# Swaps in a minibinder against an M23 peptidase domain

The target is a peptidase M23 domain-containing protein from the Bacteroidota/Chlorobiota group.

Target sequence: MSTPDNSRSVKGRIEGRTDVLGKGLRPPHGFHPVIDIGETWEVLDLSKGYDPEAISLDPPSIGRYNEHRRRMYTTGLFKGVRNIHMGIDIWVPAGTPVCAFADGHVLFFRDNDNPGDYGPTIVTEHRVRLGPHPPETLYALYGHLSRKSLENVAEGMPLKSGQPFAEVGGAQENGGWVPHLHFQLARERPPVPDLPGVVAPEDHDNALRIYPDPQLVLGRLY

Starting binder: MIFLDTEGTPDEIVDTFRRQLRYLRRELGNKLFPSADQAMAFVRNQFPGLNEEQLDRMEALARE

Backbone model:
Amino acid sequence: MSTPDNSRSVKGRIEGRTDVLGKGLRPPHGFHPVIDIGETWEVLDLSKGYDPEAISLDPPSIGRYNEHRRRMYTTGLFKGVRNIHMGIDIWVPAGTPVCAFADGHVLFFRDNDNPGDYGPTIVTEHRVRLGPHPPETLYALYGHLSRKSLENVAEGMPLKSGQPFAEVGGAQENGGWVPHLHFQLARERPPVPDLPGVVAPEDHDNALRIYPDPQLVLGRLY
Amino acid sequence: MIFLDTEGTPDEIVDTFRRQLRYLRRELGNKLFPSADQAMAFVRNQFPGLNEEQLDRMEALARE
Repeated sequence: MSTPDNSRSVKGRIEGRTDVLGKGLRPPHGFHPVIDIGETWEVLDLSKGYDPEAISLDPPSIGRYNEHRRRMYTTGLFKGVRNIHMGIDIWVPAGTPVCAFADGHVLFFRDNDNPGDYGPTIVTEHRVRLGPHPPETLYALYGHLSRKSLENVAEGMPLKSGQPFAEVGGAQENGGWVPHLHFQLARERPPVPDLPGVVAPEDHDNALRIYPDPQLVLGRLY
Repeated sequence: MIFLDTEGTPDEIVDTFRRQLRYLRRELGNKLFPSADQAMAFVRNQFPGLNEEQLDRMEALARE
């Protein structure tokens, strides 16, 4: 018998979805949806590789936070070690609007224009209240955006909850990927418009503290 | 993009590469990797654990 994640994720529209209520994704804490994924989505298993022909954009597909993706050895740069995903991938058509989940502002942005990299990237800063806890600062990274998205933002630009401020980019601008949003949270201010989207096993405990599960903002996806 | 699980079987890895390359050609033509040599340089650099038989098969696909 194959592992549950392995066999189900090839056609994964099963575990962790909220479609049983017929109302789609429901962000917690009064947050606005970052991206509209409708009422039905598939949850992928990307631990064994990336198959662009197996990724559905309609219904959307989800790549999980904290997924061990044993995908590559890298000469000199990562030594085949960075393999734990610290964001959530939301696979949707290019041009899909991306919205602020809460009041905040654009911190900074950059086109990370290398094969396989984030491409156009925006980082935002928000002061939020998570349930009964005191207000705290969260940073959010939005990767694989359109280049047009960078033309429409400025450092310090205020964002209102629900404001569309970006859109998902196509393969020609996103680093060569099937269109998707990489969404990642941080509890610490990033020094540059970038975050480690994958971390090595020895960095994992620290990464879990710094880069919390994006379902904290997005709602339950799986 | 090219993103391989080098712990898969040789056939699975080559099949995955084939599908990834097909996607890139359909969507980008040769913009990301203008030649087979550039595609294979990327593969060898990012996935050094691949065996020569896999690499030969991948190179044949890249030159199609």

All structures and binding changes here are computed predictions, and none has been checked by measurement.

## 1. E7Q+Q20I

The binder's loop residue E7 forms a salt bridge with target R70. Its Q20, in helix 1, hydrogen-bonds to the backbone of target Y50 and rests against Y50 and P52. How would affinity compare after E7Q+Q20I?

Prediction: Much lower than the starting design's, with no reliable bound arrangement. Losing a charge and a hydrogen-bonding amide may both matter, but their effects cannot be separated.

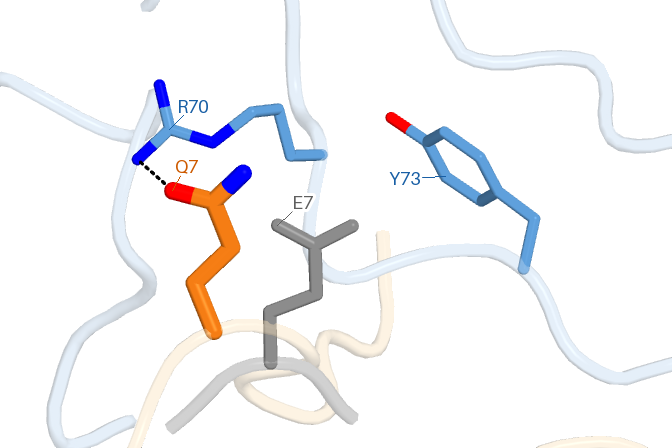
E7Q near target R70 and Y73, with the old side chain gray, the new one orange and target residues blue. Only one of the repeated predictions is pictured each time, with dashes for its possible hydrogen bonds; the text counts only contacts that most of the models share.

## 2. F3D

Binder F3, in a loop, lies against target Y50 and W177. Does F3D disrupt association?

Prediction: Yes, severely, and no convincing complex emerges. The starting design, with its particular set of contacts, seems to depend on this aromatic packing.

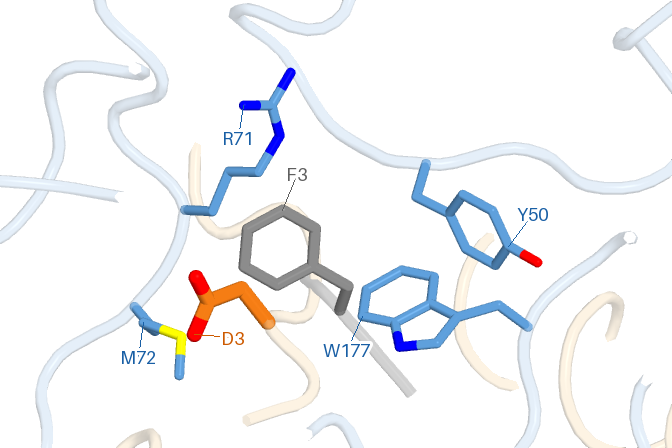
F3D laid onto the earlier design's pose, beside target Y50, R71, M72 and W177.

## 3. Q20N+Y23W

In helix 1, binder Q20 bonds to target Y50, while binder Y23 fits against target P52, A171, W177 and V178. True or false: Q20N+Y23W weakens binding.

Prediction: True, by a wide margin, so the start remains the working design. The variant cannot be placed with confidence. Asparagine may be too short to reach the target backbone, though neither swap is tested alone.

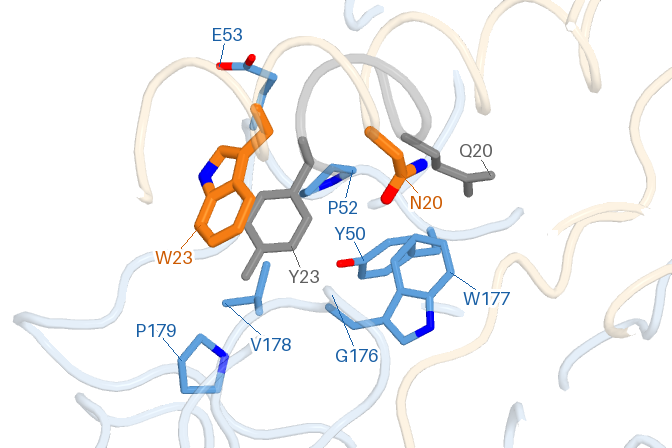
Q20N and Y23W among target Y50, P52, W177 and V178.

## 4. T16Q

Binder T16, in helix 1, only grazes target Y50. Would T16Q make a stronger or a weaker candidate?

Prediction: Stronger, and it becomes the working design. Q16 hydrogen-bonds to the backbone of target K48, probably because glutamine spans a gap that threonine cannot.

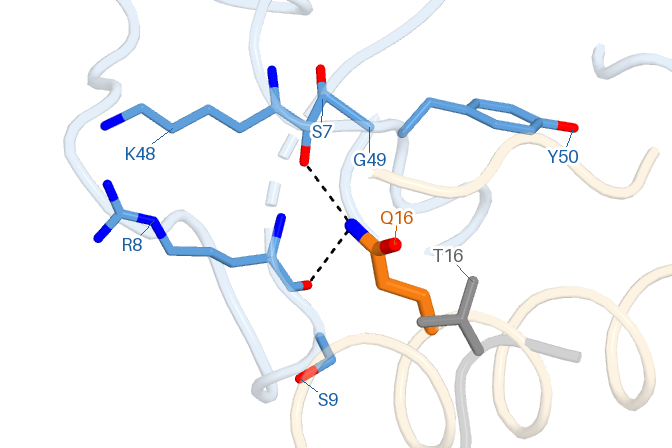
T16Q beside target K48, G49 and Y50.

## 5. M1P+Y23W

The binder's terminal M1 touches target P115, G116 and W177, and its backbone hydrogen-bonds to Y50 and G176. Binder Y23 sits against target P52, A171, W177 and V178. Imagine a version with M1P+Y23W: how would its affinity compare?

Prediction: Higher, and both swaps are carried forward. P1 keeps the packing without those hydrogen bonds, and W23 keeps tyrosine's partners. The binder shifts, gaining a backbone hydrogen bond from F3 to target Y50 and losing R22's salt bridge to target E53. The larger ring may cover its nonpolar patch better, though credit is uncertain. That tryptophan is tolerated here points suspicion at Q20N in variant 3.

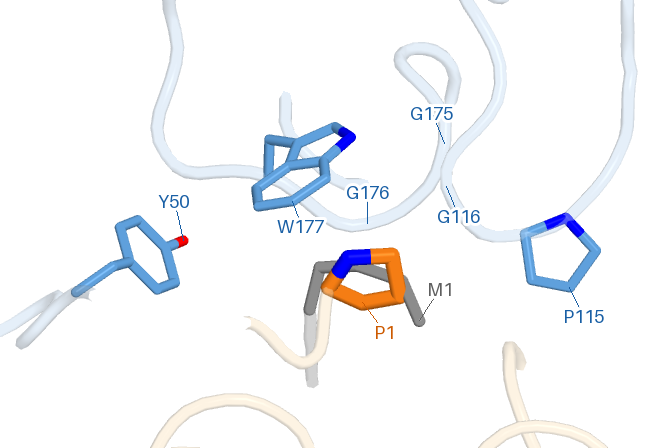
M1P beside target P115, G116, G176 and W177.

## 6. W23A

Binder W23 covers target P52, A171, W177 and V178. Does W23A disrupt association?

Prediction: Yes, severely, leaving no dependable pose. A methyl group presumably cannot fill the space that either aromatic ring occupies.

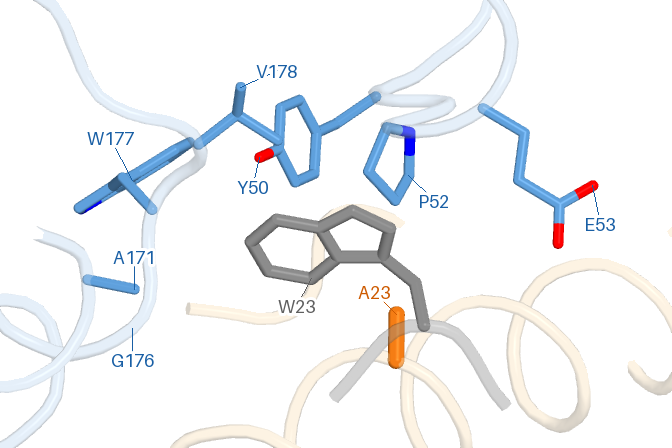
W23A facing target P52, A171, W177 and V178.

## 7. L24S

Binder L24, in helix 1, leans on target G176. True or false: L24S makes a weaker binder.

Prediction: True, it becomes weaker. S24 makes no lasting target contact. The binder also loses F3's hydrogen bond to target Y50 and F42's contact with target P115, although its E27 gains a hydrogen bond to target Q172. Leucine's nonpolar bulk may help seat the helix.

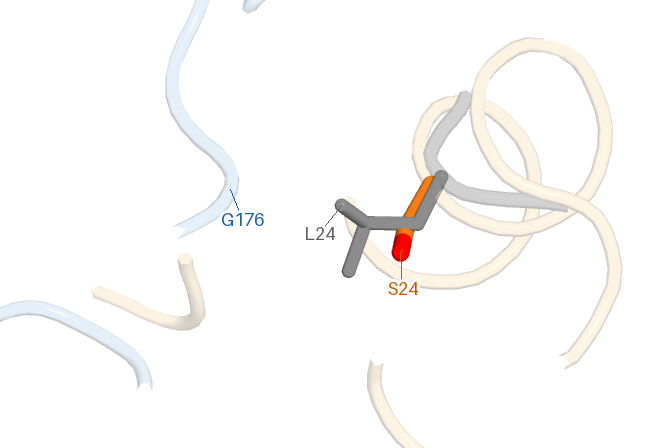
L24S next to target G176.

## 8. P1Y+T6R

In the binder's opening loop, P1 touches target P115, G116, G176 and W177. Binder T6 contacts target M72 and hydrogen-bonds to the backbone of R71. Would P1Y+T6R be a stronger or a weaker candidate?

Prediction: Weaker, it seems. Y1 makes backbone hydrogen bonds to target Y50 and G176, and R6 adds packing against target R71. However, binder F3 loses its bond to target Y50, and binder F42 leaves target P115. The bulkier pair may unsettle more than it adds.

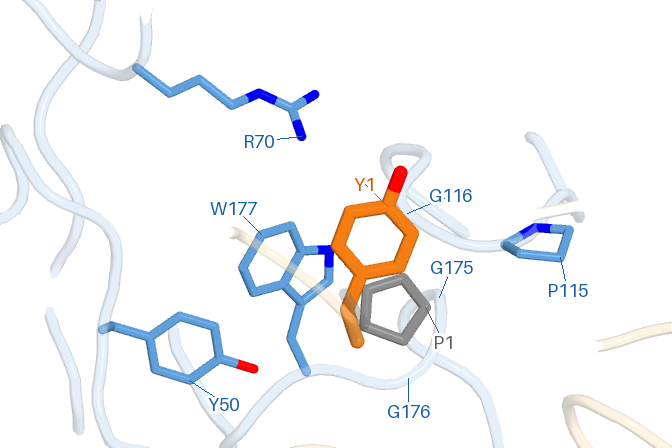
P1Y near target Y50, P115, G176 and W177.

## 9. R26K+F33A

Binder R26, in helix 1, forms a salt bridge with target E53, and the binder's loop residue F33 presses on target P115. How would a version with R26K+F33A compare in affinity?

Prediction: Far lower. Neither new residue holds a target contact. Binder P1 and L32 also come away from target P115, and binder F3 loses its backbone bond. Removing the ring may loosen the nonpolar cluster around P115, and the lost salt bridge could contribute too.

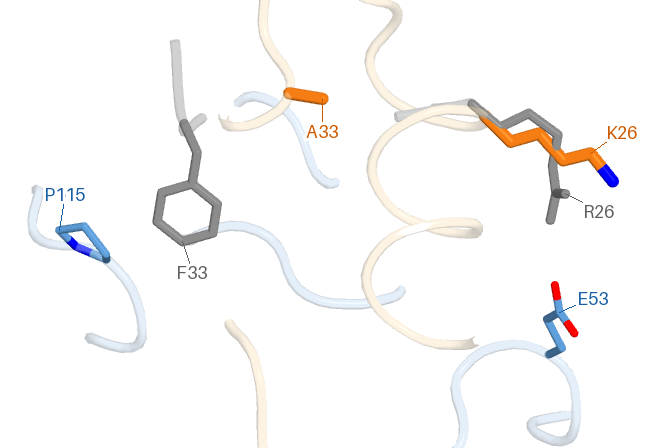
R26K and F33A with target E53 and P115.

## 10. F3D

In the working design, binder F3 touches target G49, Y50, R69 and W177 and shares a backbone hydrogen bond with Y50. Does F3D disrupt association in this setting?

Prediction: No, association is promoted, and the swap is kept. D3 still touches target G49, Y50 and W177, and these contacts do not explain the gain. The same swap is very costly in variant 2, so the intervening T16Q, M1P and Y23W may together make the ring dispensable.

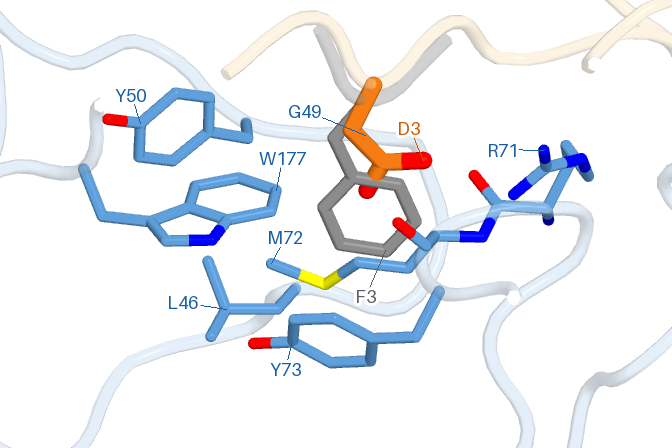
F3D among target G49, Y50, R71 and W177.

## 11. R19P+L24A

In helix 1, binder R19 pairs with the charge of target D51, and binder L24 meets target G176. True or false: R19P+L24A weakens binding.

Prediction: True, greatly, and no credible complex is found. Proline removes the charge and probably distorts the helix, while alanine offers less surface for packing.

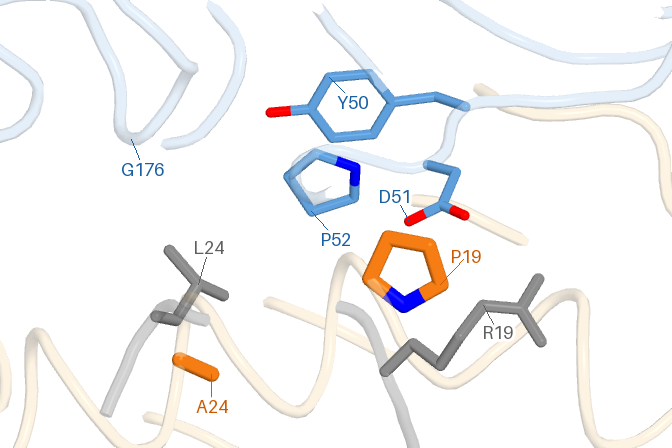
R19P and L24A laid onto the earlier design's pose, near target D51 and G176.

## 12. P1M+Q54V

Binder P1 contacts target P115, G116, G176 and W177, whereas binder Q54, in helix 3, has no regular partner on the target. Would P1M+Q54V be a stronger or a weaker candidate?

Prediction: Stronger, and both swaps join the working design. M1 regains its backbone bond to target G176, while V54 stays off the interface. Binder R19 adds packing on target D51, and binder R22 again bridges to target E53, though the binder's Q16 hydrogen bond and L24 contact lapse. Its location makes methionine the likelier contributor, but neither swap is isolated.

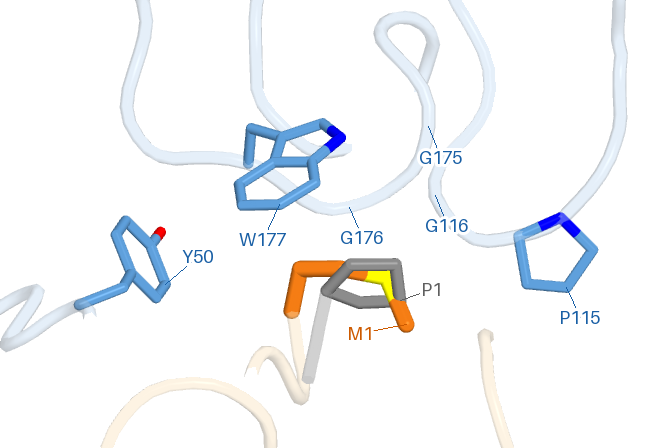
P1M beside target P115, G116, G176 and W177.

## 13. L4Q+R19K

The binder's loop residue L4 just brushes target R70, and its R19 lies against target D51 in a salt bridge. Imagine a version with L4Q+R19K: how would its affinity compare?

Prediction: Much lower, with no trustworthy pose. Lysine keeps the charge but may miss arginine's reach and hydrogen-bonding geometry. A polar residue at position 4 could also disturb the binder's own packing.

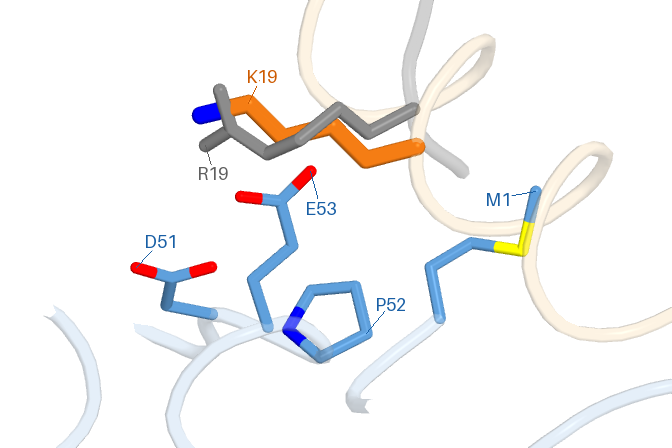
R19K near target D51, P52 and E53.

## 14. L4I

Binder L4 sits at the interface's edge, in faint contact with target R70. Does L4I disrupt association?

Prediction: No, association is about the same, and the working design keeps leucine. I4 only skims target R70 and R71, so the two similar nonpolar side chains appear interchangeable here.

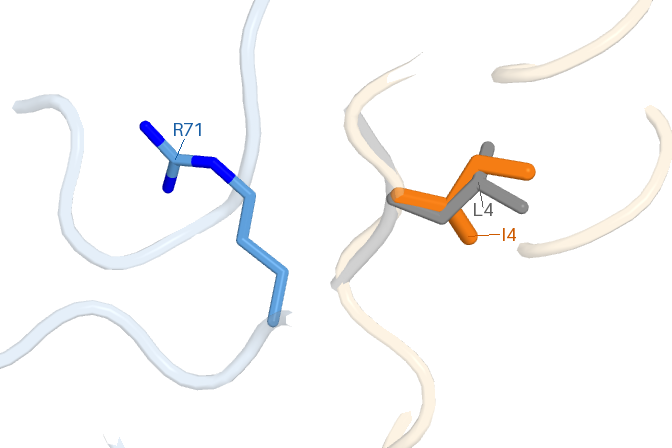
L4I next to target R71.

## 15. E7V+R19F

The binder's loop residue E7 now rests on target R71, and its R19 bridges to target D51. True or false: E7V+R19F makes a weaker binder.

Prediction: True, far weaker, and its placement is uncertain. Both swaps put nonpolar groups opposite charged target residues, which probably removes favorable electrostatics.

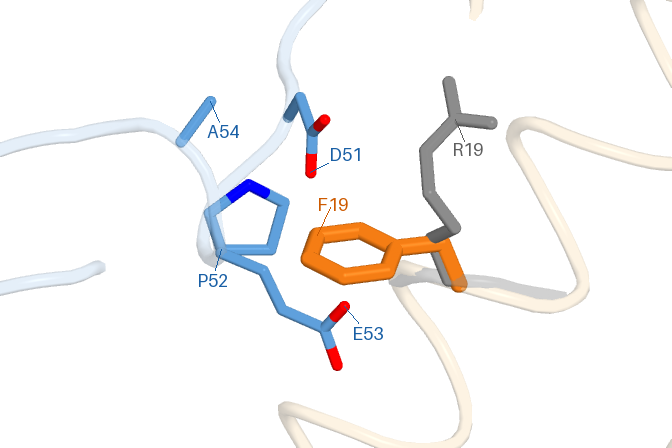
R19F laid onto the earlier design's pose, near target D51, P52 and E53.

## Which design ranks highest?

Variant 12 does, with predicted binding far better than the start's. It carries F3D+T16Q+Y23W+Q54V, with position 1 back at methionine.

Final binder: MIDLDTEGTPDEIVDQFRRQLRWLRRELGNKLFPSADQAMAFVRNQFPGLNEEVLDRMEALARE

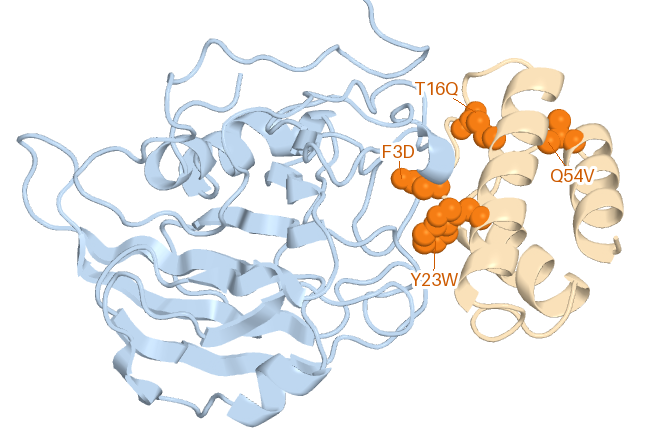
The final complex, with the target pale blue, the binder pale orange and side chains that differ from the start as orange spheres.

## What does this target want from a binder?

The predictions favor a large aromatic residue at binder position 23, covering target P52, A171, W177 and V178. Along the same helix, they favor glutamine at 20 to reach target Y50's backbone, and arginines at 19, 22 and 26 facing target D51 and E53. Glutamine at 16 also helps, although its hydrogen bond is absent from the final model.

Around target P115, the models favor a nonpolar cluster of binder M1, L32, F33 and F42, with proline also workable at position 1. Position 3 depends on context: aspartate helps only in the later design, and it forms a salt bridge with target R70 in the final complex.

The predictions argue against alanine at 23 and serine at 24. They also discourage replacing binder E7, R19, Q20, R26 or F33, though that evidence comes entirely from paired swaps.